Mutating a nanobody against UPF0122 protein GX063_06110

The target was the UPF0122 protein GX063_06110 from Bacillota, or possibly one domain of it. Its site was mostly helical, mixing hydrophobic and charged side chains.

Target sequence: MDQTVHMGLLFDFYGQLLTEKQRLFFSLYHQDDLSLGEIAEQYGVTRQAVYDIIQRSQKSLTNFEEKLGLIKRYVRQREQLERLQGKLKELADELSLAAVSEPWQRQLAEVQELLAELLEDF

Starting nanobody: QVQLVESGGGLVQAGDSLRLSCAASGRTFSLYSMGWFRQAPGKERERVASIRLISGITDYADSVKGRFTISRDNAKRTLYLQMNTLKPEDTAVYYCAATDFDGTTYWGQGTQVTVSS

Predicted complex (target, then binder):
């Protein structure tokens, strides 16, 4: 997983558990690419204070994932569902080639549609 | 492997509205974000708007804030850009883009938007 994407996922899943100031400084630094100095100047604080807040925010987000594992489960579940979707397509192709009766093929298509709907809600 | 197909571009008058669509297919479950970029003749490609697919967080270039709205339809796997109060400066080829969890970016073919005064 890309490091920038990973930091964004931590924020997407756990950012609402941070304090308002932590969310603000984290976003300005990691998402808007402002420097520590630019953030410090804009908010009337020292660079060290900005750095400390961002470091604490990163540690909190990482600790939430270590305890809860929501990102790990989300990524694993998406991979598993994608593999299942592939297996269903293979089965559908085999049933079509074998000229299995239309009610069975229609039932499989309904299962594929339900899976597609589930994956879209992720 | 993700495929992106844009539609909705065209020629309009200043002040008009257009809605761009981007249909996504393939391994869309691995996508982290989607967005719109544009490139005017002789200029570098620039980000117009983006959306985080999990959190729904949006971001806009300053030049389009208040006029453009990015949105999505999860059931149709379609990204939209509603462009209101169009200006000649908005004339460009508009590209749909998506970034997956590995940081790979996928691009559409682009759709031309031309705004005449």
């Amino acid at each position: 997983m890309d490091q920038t994407v990973h930091m964004g996922l931590l924020f997407d899943f756990y950012g609402q558990l941070l304090t308002e100031k932590q969310r603000l400084f984290f976003s300005l630094y990691h998402q808007d690419d402002l420097s520590l100095g630019e953030i410090a100047e804009q908010y009337g604080v020292t660079r060290q204070a900005v750095y400390d807040i961002i470091q604490r925010s990163q540690k909190s987000l990482t600790n939430f994932e270590e305890k809860l594992g929501l990102i790990k489960r989300y990524v694993r579940q998406r991979e598993q569902l994608e593999r299942l979707q592939g297996k269903l397509k293979e089965l559908a192709d085999e049933l079509s080639l074998a000229a299995v009766s239309e009610p069975w093929q229609r039932q499989l298509a309904e299962v594929q549609e339900l899976l597609a709907e589930l994956l879209e809600d992720f | 492997q993700v495929q992106l197909v844009e539609s909705g571009g065209g020629l309009v008058q200043a002040g008009d509205s257009l809605r761009l669509s981007c249909a996504a297919s393939g391994r869309t479950f691995s996508l982290y974000s989607m967005g719109w970029f544009r490139q005017a003749p002789g200029k570098e490609r620039e980000r117009v708007a983006s959306i985080r697919l999990i959190s729904g967080i949006t971001d806009y270039a300053d030049s389009v804030k208040g006029r453009f709205t990015i949105s999505r339809d999860n059931a149709k796997r379609t990204l939209y850009l509603q462009m209101n109060t169009l200006k000649p400066e908005d004339t460009a080829v508009y590209y749909c883009a998506a970034t997956d969890f590995d940081g790979t970016t996928y691009w559409g073919q682009g759709t031309q938007v031309t705004v005449s005064s």

All structures and binding effects here are computed predictions rather than experimental measurements. Numbering is sequential along each chain. Mutated residues belong to the binder, and their contact partners to the target. Each trial was built on the baseline, the best design up to that point.

1. Ser30His in CDR1 and Phe101Trp in CDR3 replaced a serine that grazed the target's Arg78 and a phenylalanine resting on Leu9, Tyr74 and Arg78. The binder was predicted to grip more tightly than the starting design, and became the baseline. His30 made only glancing contacts. Trp101 kept the position's backbone hydrogen bond to Asp2 and spread across Met1, Leu9, Phe13, Ile71, Tyr74 and Val75, so its larger ring may have filled this hydrophobic patch better.

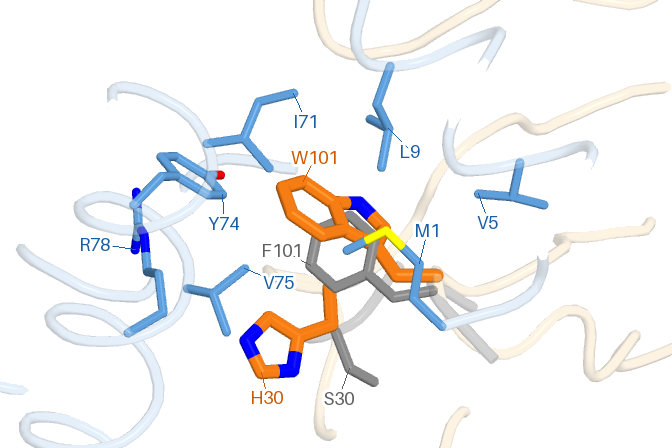
Phe101Trp and Ser30His near the target's Met1, Leu9, Tyr74 and Arg78, with old side chains gray, new ones orange and target residues blue. Here and below, any dashes link polar atoms that lie close in one sampled model; the description keeps to bonds found in a majority of the models.

2. Phe29Ile and Met34Leu changed CDR1 residues that lay against the target's Arg78, Glu82 and Leu119, and against Phe122, respectively. These mutations were expected to tighten binding, and both joined the baseline. Ile29 kept its neighbors and hydrogen-bonded through its backbone to Arg78, while Leu34 had no lasting contact. His30 gained a hydrogen bond to Glu82, and Trp101 traded Leu9 for Arg78. The loop may have settled more snugly, though neither mutation was tested alone.

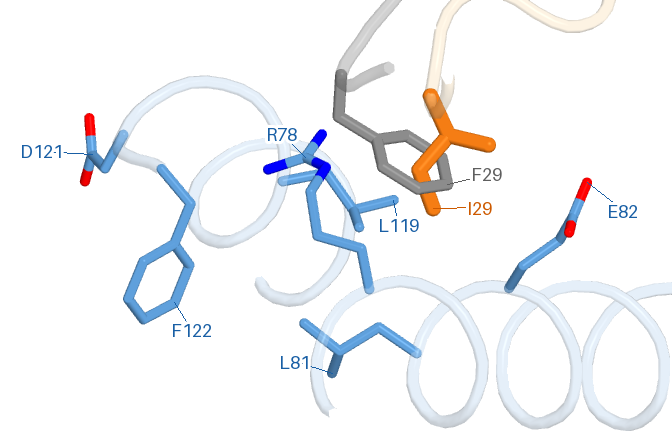
Phe29Ile near the target's Arg78, Glu82 and Leu119.

3. Thr58Ile altered a CDR2 residue with no stable target contact, while Trp101Phe shrank the ring lying on Met1, Tyr74, Val75 and Arg78. The predicted interface was poorer than the baseline's. Ile58 also stayed clear of the target. Phe101 held the Asp2 bond but covered just Leu9 and Tyr74, suggesting that the smaller ring buried less surface.

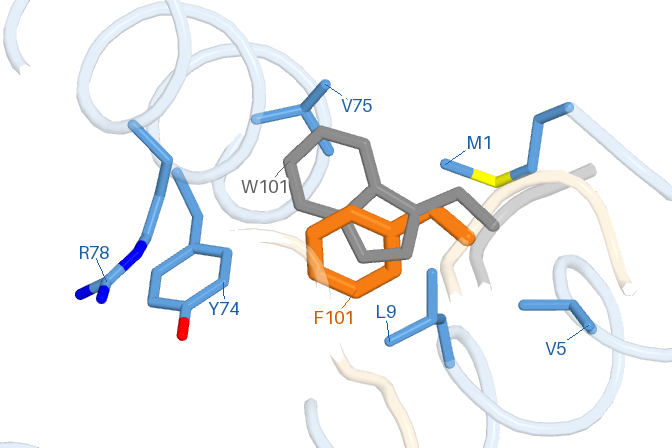
Trp101Phe near the target's Met1, Leu9, Tyr74 and Val75.

4. Ile57Leu, at a CDR2 position touching the target's Phe11, was paired with the same Trp101Phe. Modelled binding worsened. Leu57 still met Phe11, whereas Phe101 again lost Met1 and Arg78. The repetition pointed toward tryptophan as the better fit, without isolating it.

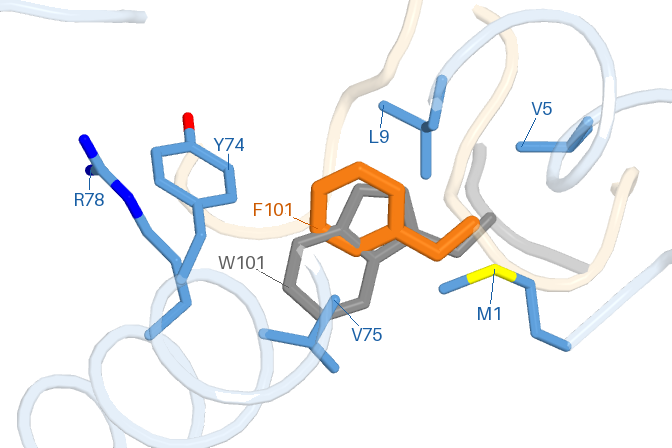
Trp101Phe beside the target's Met1, Val75 and Arg78.

5. Asp100Thr and Asp102Arg removed CDR3 charges that only brushed the target, the former at Val5 and the latter at Met1 and Asp2. Versus the baseline, the variant was predicted to bind far worse. Thr100 still skimmed Val5, and Arg102 formed a salt bridge with Glu79. These contacts did not explain the drop.

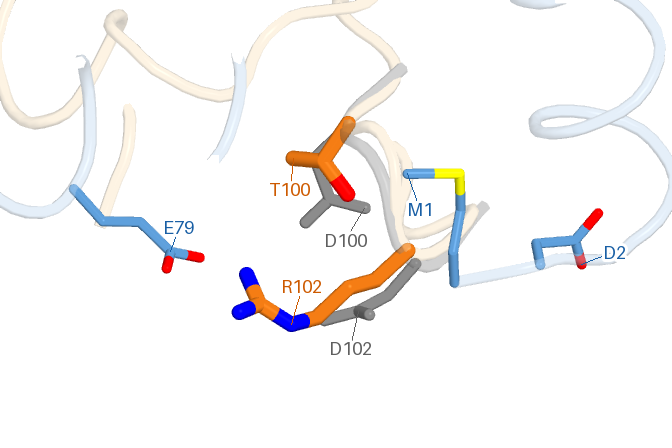
Asp102Arg and Asp100Thr near the target's Met1, Asp2 and Glu79.

6. Tyr32Ile replaced the CDR1 ring lying on the target's Val5, Gly8 and Leu9, and Ile54Arg replaced a CDR2 side chain against Asp12, Phe13 and Tyr74. The computed grip was much looser, and the binder could not be placed reliably. Glycine leaves room for a flat ring on a helix, which isoleucine may have filled poorly; arginine may also have been awkward beside the aromatic residues.

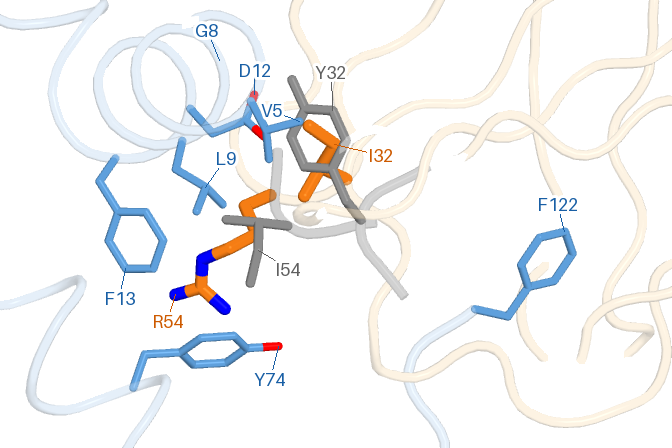
Ile54Arg and Tyr32Ile near the target's Gly8, Leu9, Asp12 and Phe13.

7. Arg27Lys changed the CDR1 residue salt-bridged to the target's Glu82, and Ile54Val trimmed the side chain against Asp12, Phe13 and Tyr74. The pair was expected to make little difference to binding, and the baseline stayed. Lys27 kept the salt bridge and Val54 the same neighbors, so preserving charge and branched hydrophobic character apparently sufficed.

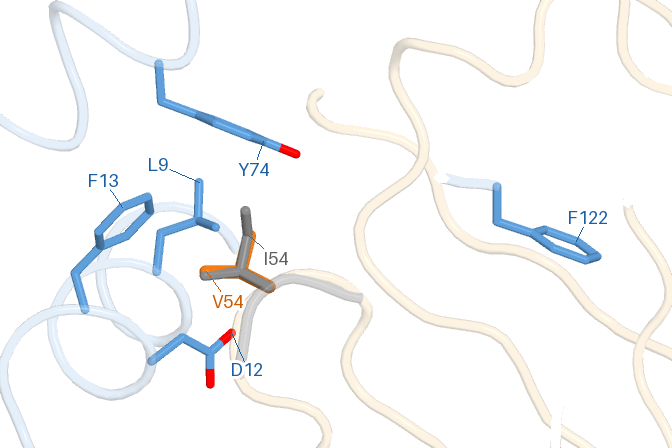
Ile54Val near the target's Asp12, Phe13 and Tyr74.

8. Arg52Asn accompanied Trp101Phe, the smaller ring on the Tyr74 patch. Arg52, in CDR2, had formed a salt bridge with the target's Asp12 and a hydrogen bond to the Gly8 backbone. The predicted interface was far poorer, with no dependable binding position. Phe101 had appeared in milder losses, which implicated the short, neutral asparagine.

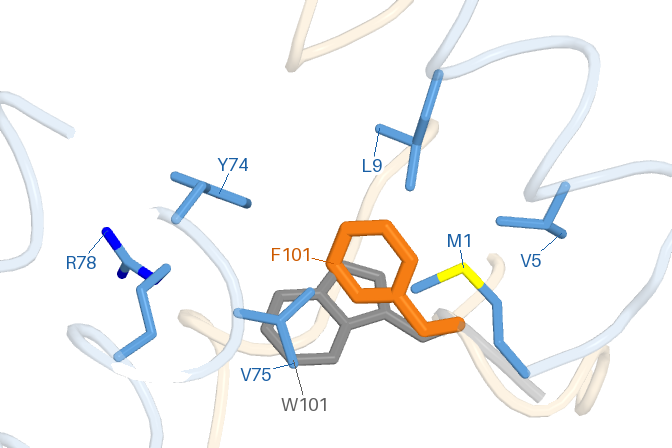
Trp101Phe near the target's Met1, Tyr74 and Val75, with the variant laid onto the earlier design's pose.

9. Arg52Glu reversed the charge facing the target's Asp12, and Asp102His changed a residue grazing Met1 and Asp2. Modelled binding worsened sharply, and the binder's placement was uncertain. Glutamate would plausibly repel Asp12, though the histidine may have contributed.

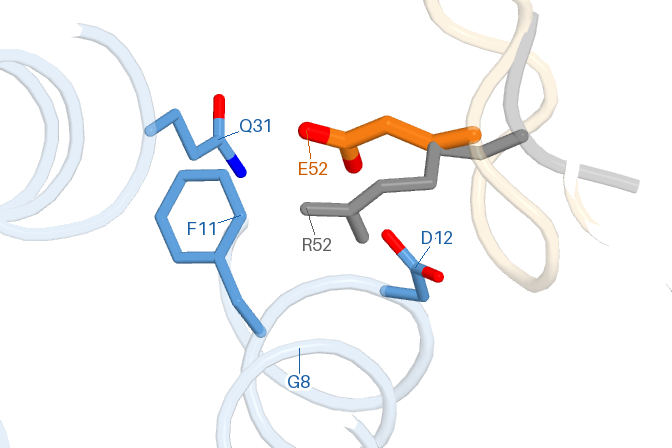
Arg52Glu near the target's Gly8 and Asp12, with the variant overlaid on the earlier design's pose.

10. Arg52Thr and Ser55Ile changed the CDR2 residues that engaged the target's Asp12 by a salt bridge and a hydrogen bond, respectively. Against the baseline, this variant was predicted to bind far worse, and no trustworthy pose emerged. Threonine is short and isoleucine nonpolar, so the carboxylate probably lost both partners.

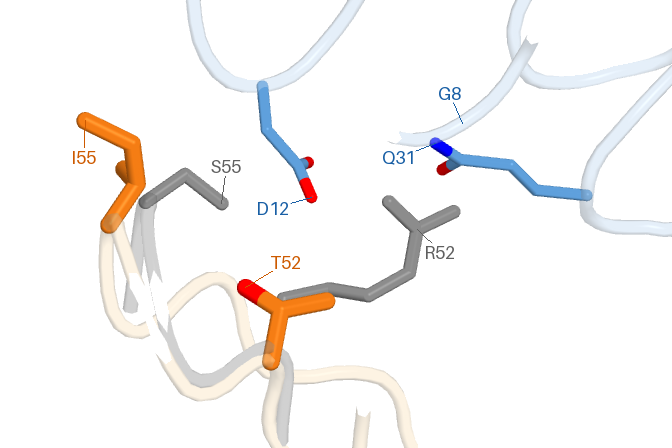
Arg52Thr and Ser55Ile near the target's Gly8 and Asp12, with the variant laid onto the earlier design's pose.

11. Ser55Lys lengthened the residue hydrogen-bonded to the target's Asp12, while Trp101Val removed the ring on Met1, Tyr74, Val75 and Arg78. The computed grip loosened greatly, leaving the complex poorly defined. Valine was probably too small for the patch, and lysine, despite its complementary charge, may have been too long.

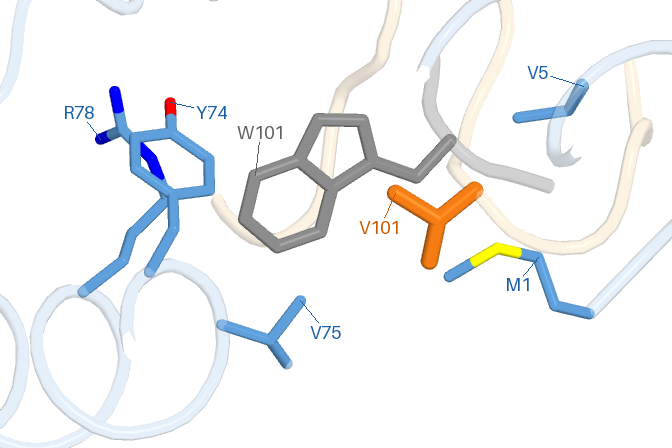
Trp101Val near the target's Met1, Tyr74, Val75 and Arg78.

12. Arg27Asp and Arg52Tyr replaced the arginines paired with the target's Glu82 and Asp12. These mutations were expected to weaken binding greatly, and gave no reliable pose. Aspartate would likely repel Glu82, and neutral tyrosine could not supply a salt bridge.

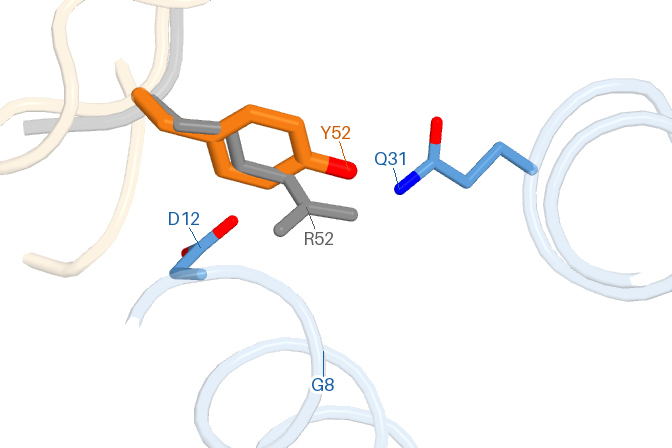
Arg52Tyr near the target's Gly8 and Asp12, with the variant overlaid on the earlier design's pose.

13. Tyr32Asn and Ile54Met changed the residues covering the target's Val5, Gly8 and Leu9, and its Asp12, Phe13 and Tyr74. The predicted interface was much poorer, and the binder's position unresolved. As in trial 6, losing the ring may have mattered, but so might placing a longer, unbranched side chain at position 54.

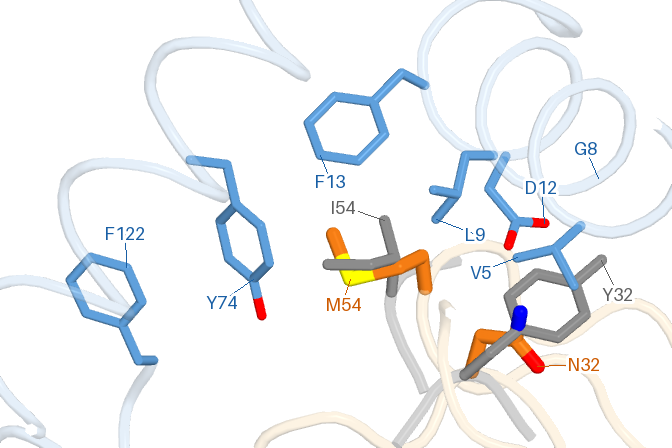
Ile54Met and Tyr32Asn near the target's Val5, Gly8, Leu9 and Phe13.

14. Ser55Arg replaced the hydroxyl bonded to the target's Asp12, and Asp102Tyr enlarged a residue skimming Met1 and Asp2. Modelled binding worsened. Arg55 lay against Asp12 and Gln16 without a salt bridge, and Tyr102 remained peripheral. The binder's Arg52 lost its bond to Gly8, hinting that bulk at position 55 disturbed it.

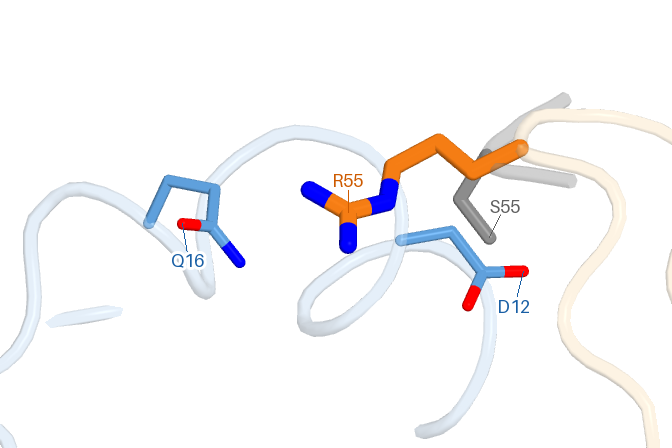
Ser55Arg near the target's Asp12 and Gln16.

15. Arg27Tyr and His30Gln changed the residues holding the target's Glu82 by a salt bridge and a hydrogen bond. Versus the baseline, the variant was predicted to bind worse. Tyr27 hydrogen-bonded to Gln85 and reached Ala116 and Leu119, while Gln30 met Tyr74 and Arg78. The binder's Asp100 gained a salt bridge with Arg78, but Trp101 shifted from Met1 and Asp2 toward Leu9 and Phe13. The new contacts apparently did not repay those lost.

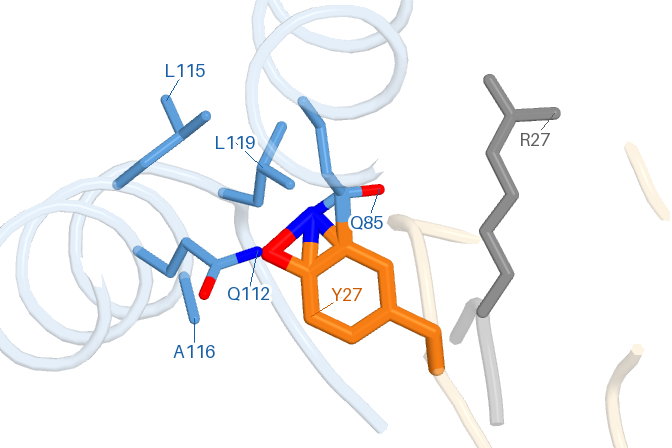
Arg27Tyr near the target's Gln85, Ala116 and Leu119, with the old binder laid onto the new pose.

16. Ile29Tyr enlarged the residue against the target's Arg78, Glu82 and Leu119, and Ser55His replaced the serine bonded to Asp12. The computed grip was looser than the baseline's. Tyr29 gained a hydrogen bond to Gln85 but no longer packed against Arg78, and His55 bonded to the backbone of Asp12. The binder's Arg52 again lost Gly8, and Ile57 left Phe11, consistent with crowding in CDR2.

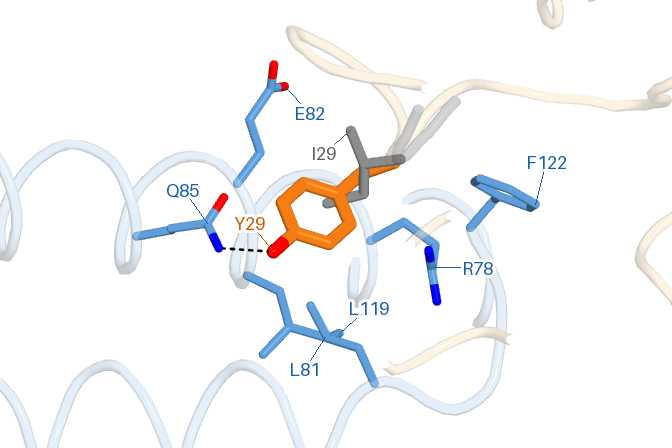
Ile29Tyr near the target's Arg78, Glu82, Gln85 and Leu119.

The best design overall came from trial 2 and carried Phe29Ile, Ser30His, Met34Leu and Phe101Trp. It was predicted to bind far better than the starting nanobody, with moderate confidence in the modelled interface.

Final sequence: QVQLVESGGGLVQAGDSLRLSCAASGRTIHLYSLGWFRQAPGKERERVASIRLISGITDYADSVKGRFTISRDNAKRTLYLQMNTLKPEDTAVYYCAATDWDGTTYWGQGTQVTVSS

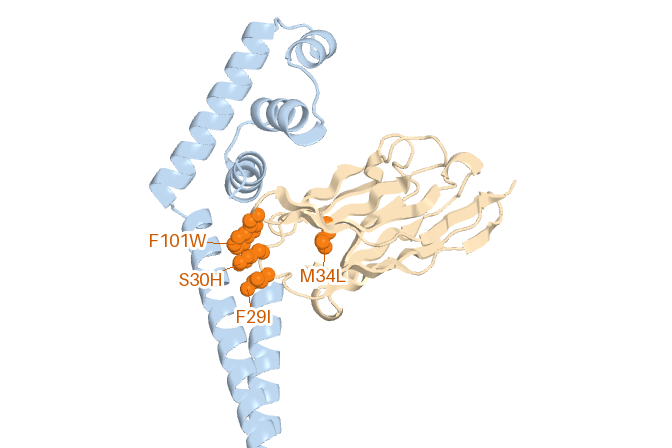
The whole final complex, with the target pale blue, the binder pale orange and side chains that differ from the start as orange spheres.

Because mutations came in pairs, each positional preference was an inference. In CDR2, the predictions favored Arg52 and a small, hydrogen-bonding Ser55 at the target's Asp12, isoleucine or valine at position 54 against Phe13 and Tyr74, and a hydrophobic residue at 57 against Phe11. In CDR1, they favored arginine or lysine at 27 and His30 facing the target's Glu82, a compact Ile29 against Arg78 and Leu119, and the Tyr32 ring over Gly8. In CDR3, they favored the broad Trp101 on the target's Met1, Tyr74, Val75 and Arg78.

The predictions argued against replacing the binder's Arg52 or Tyr32, removing the positive charge at 27, enlarging Ser55, shrinking Trp101 or exchanging Asp100 and Asp102 together. A new salt bridge or hydrogen bond did not by itself signal better predicted binding.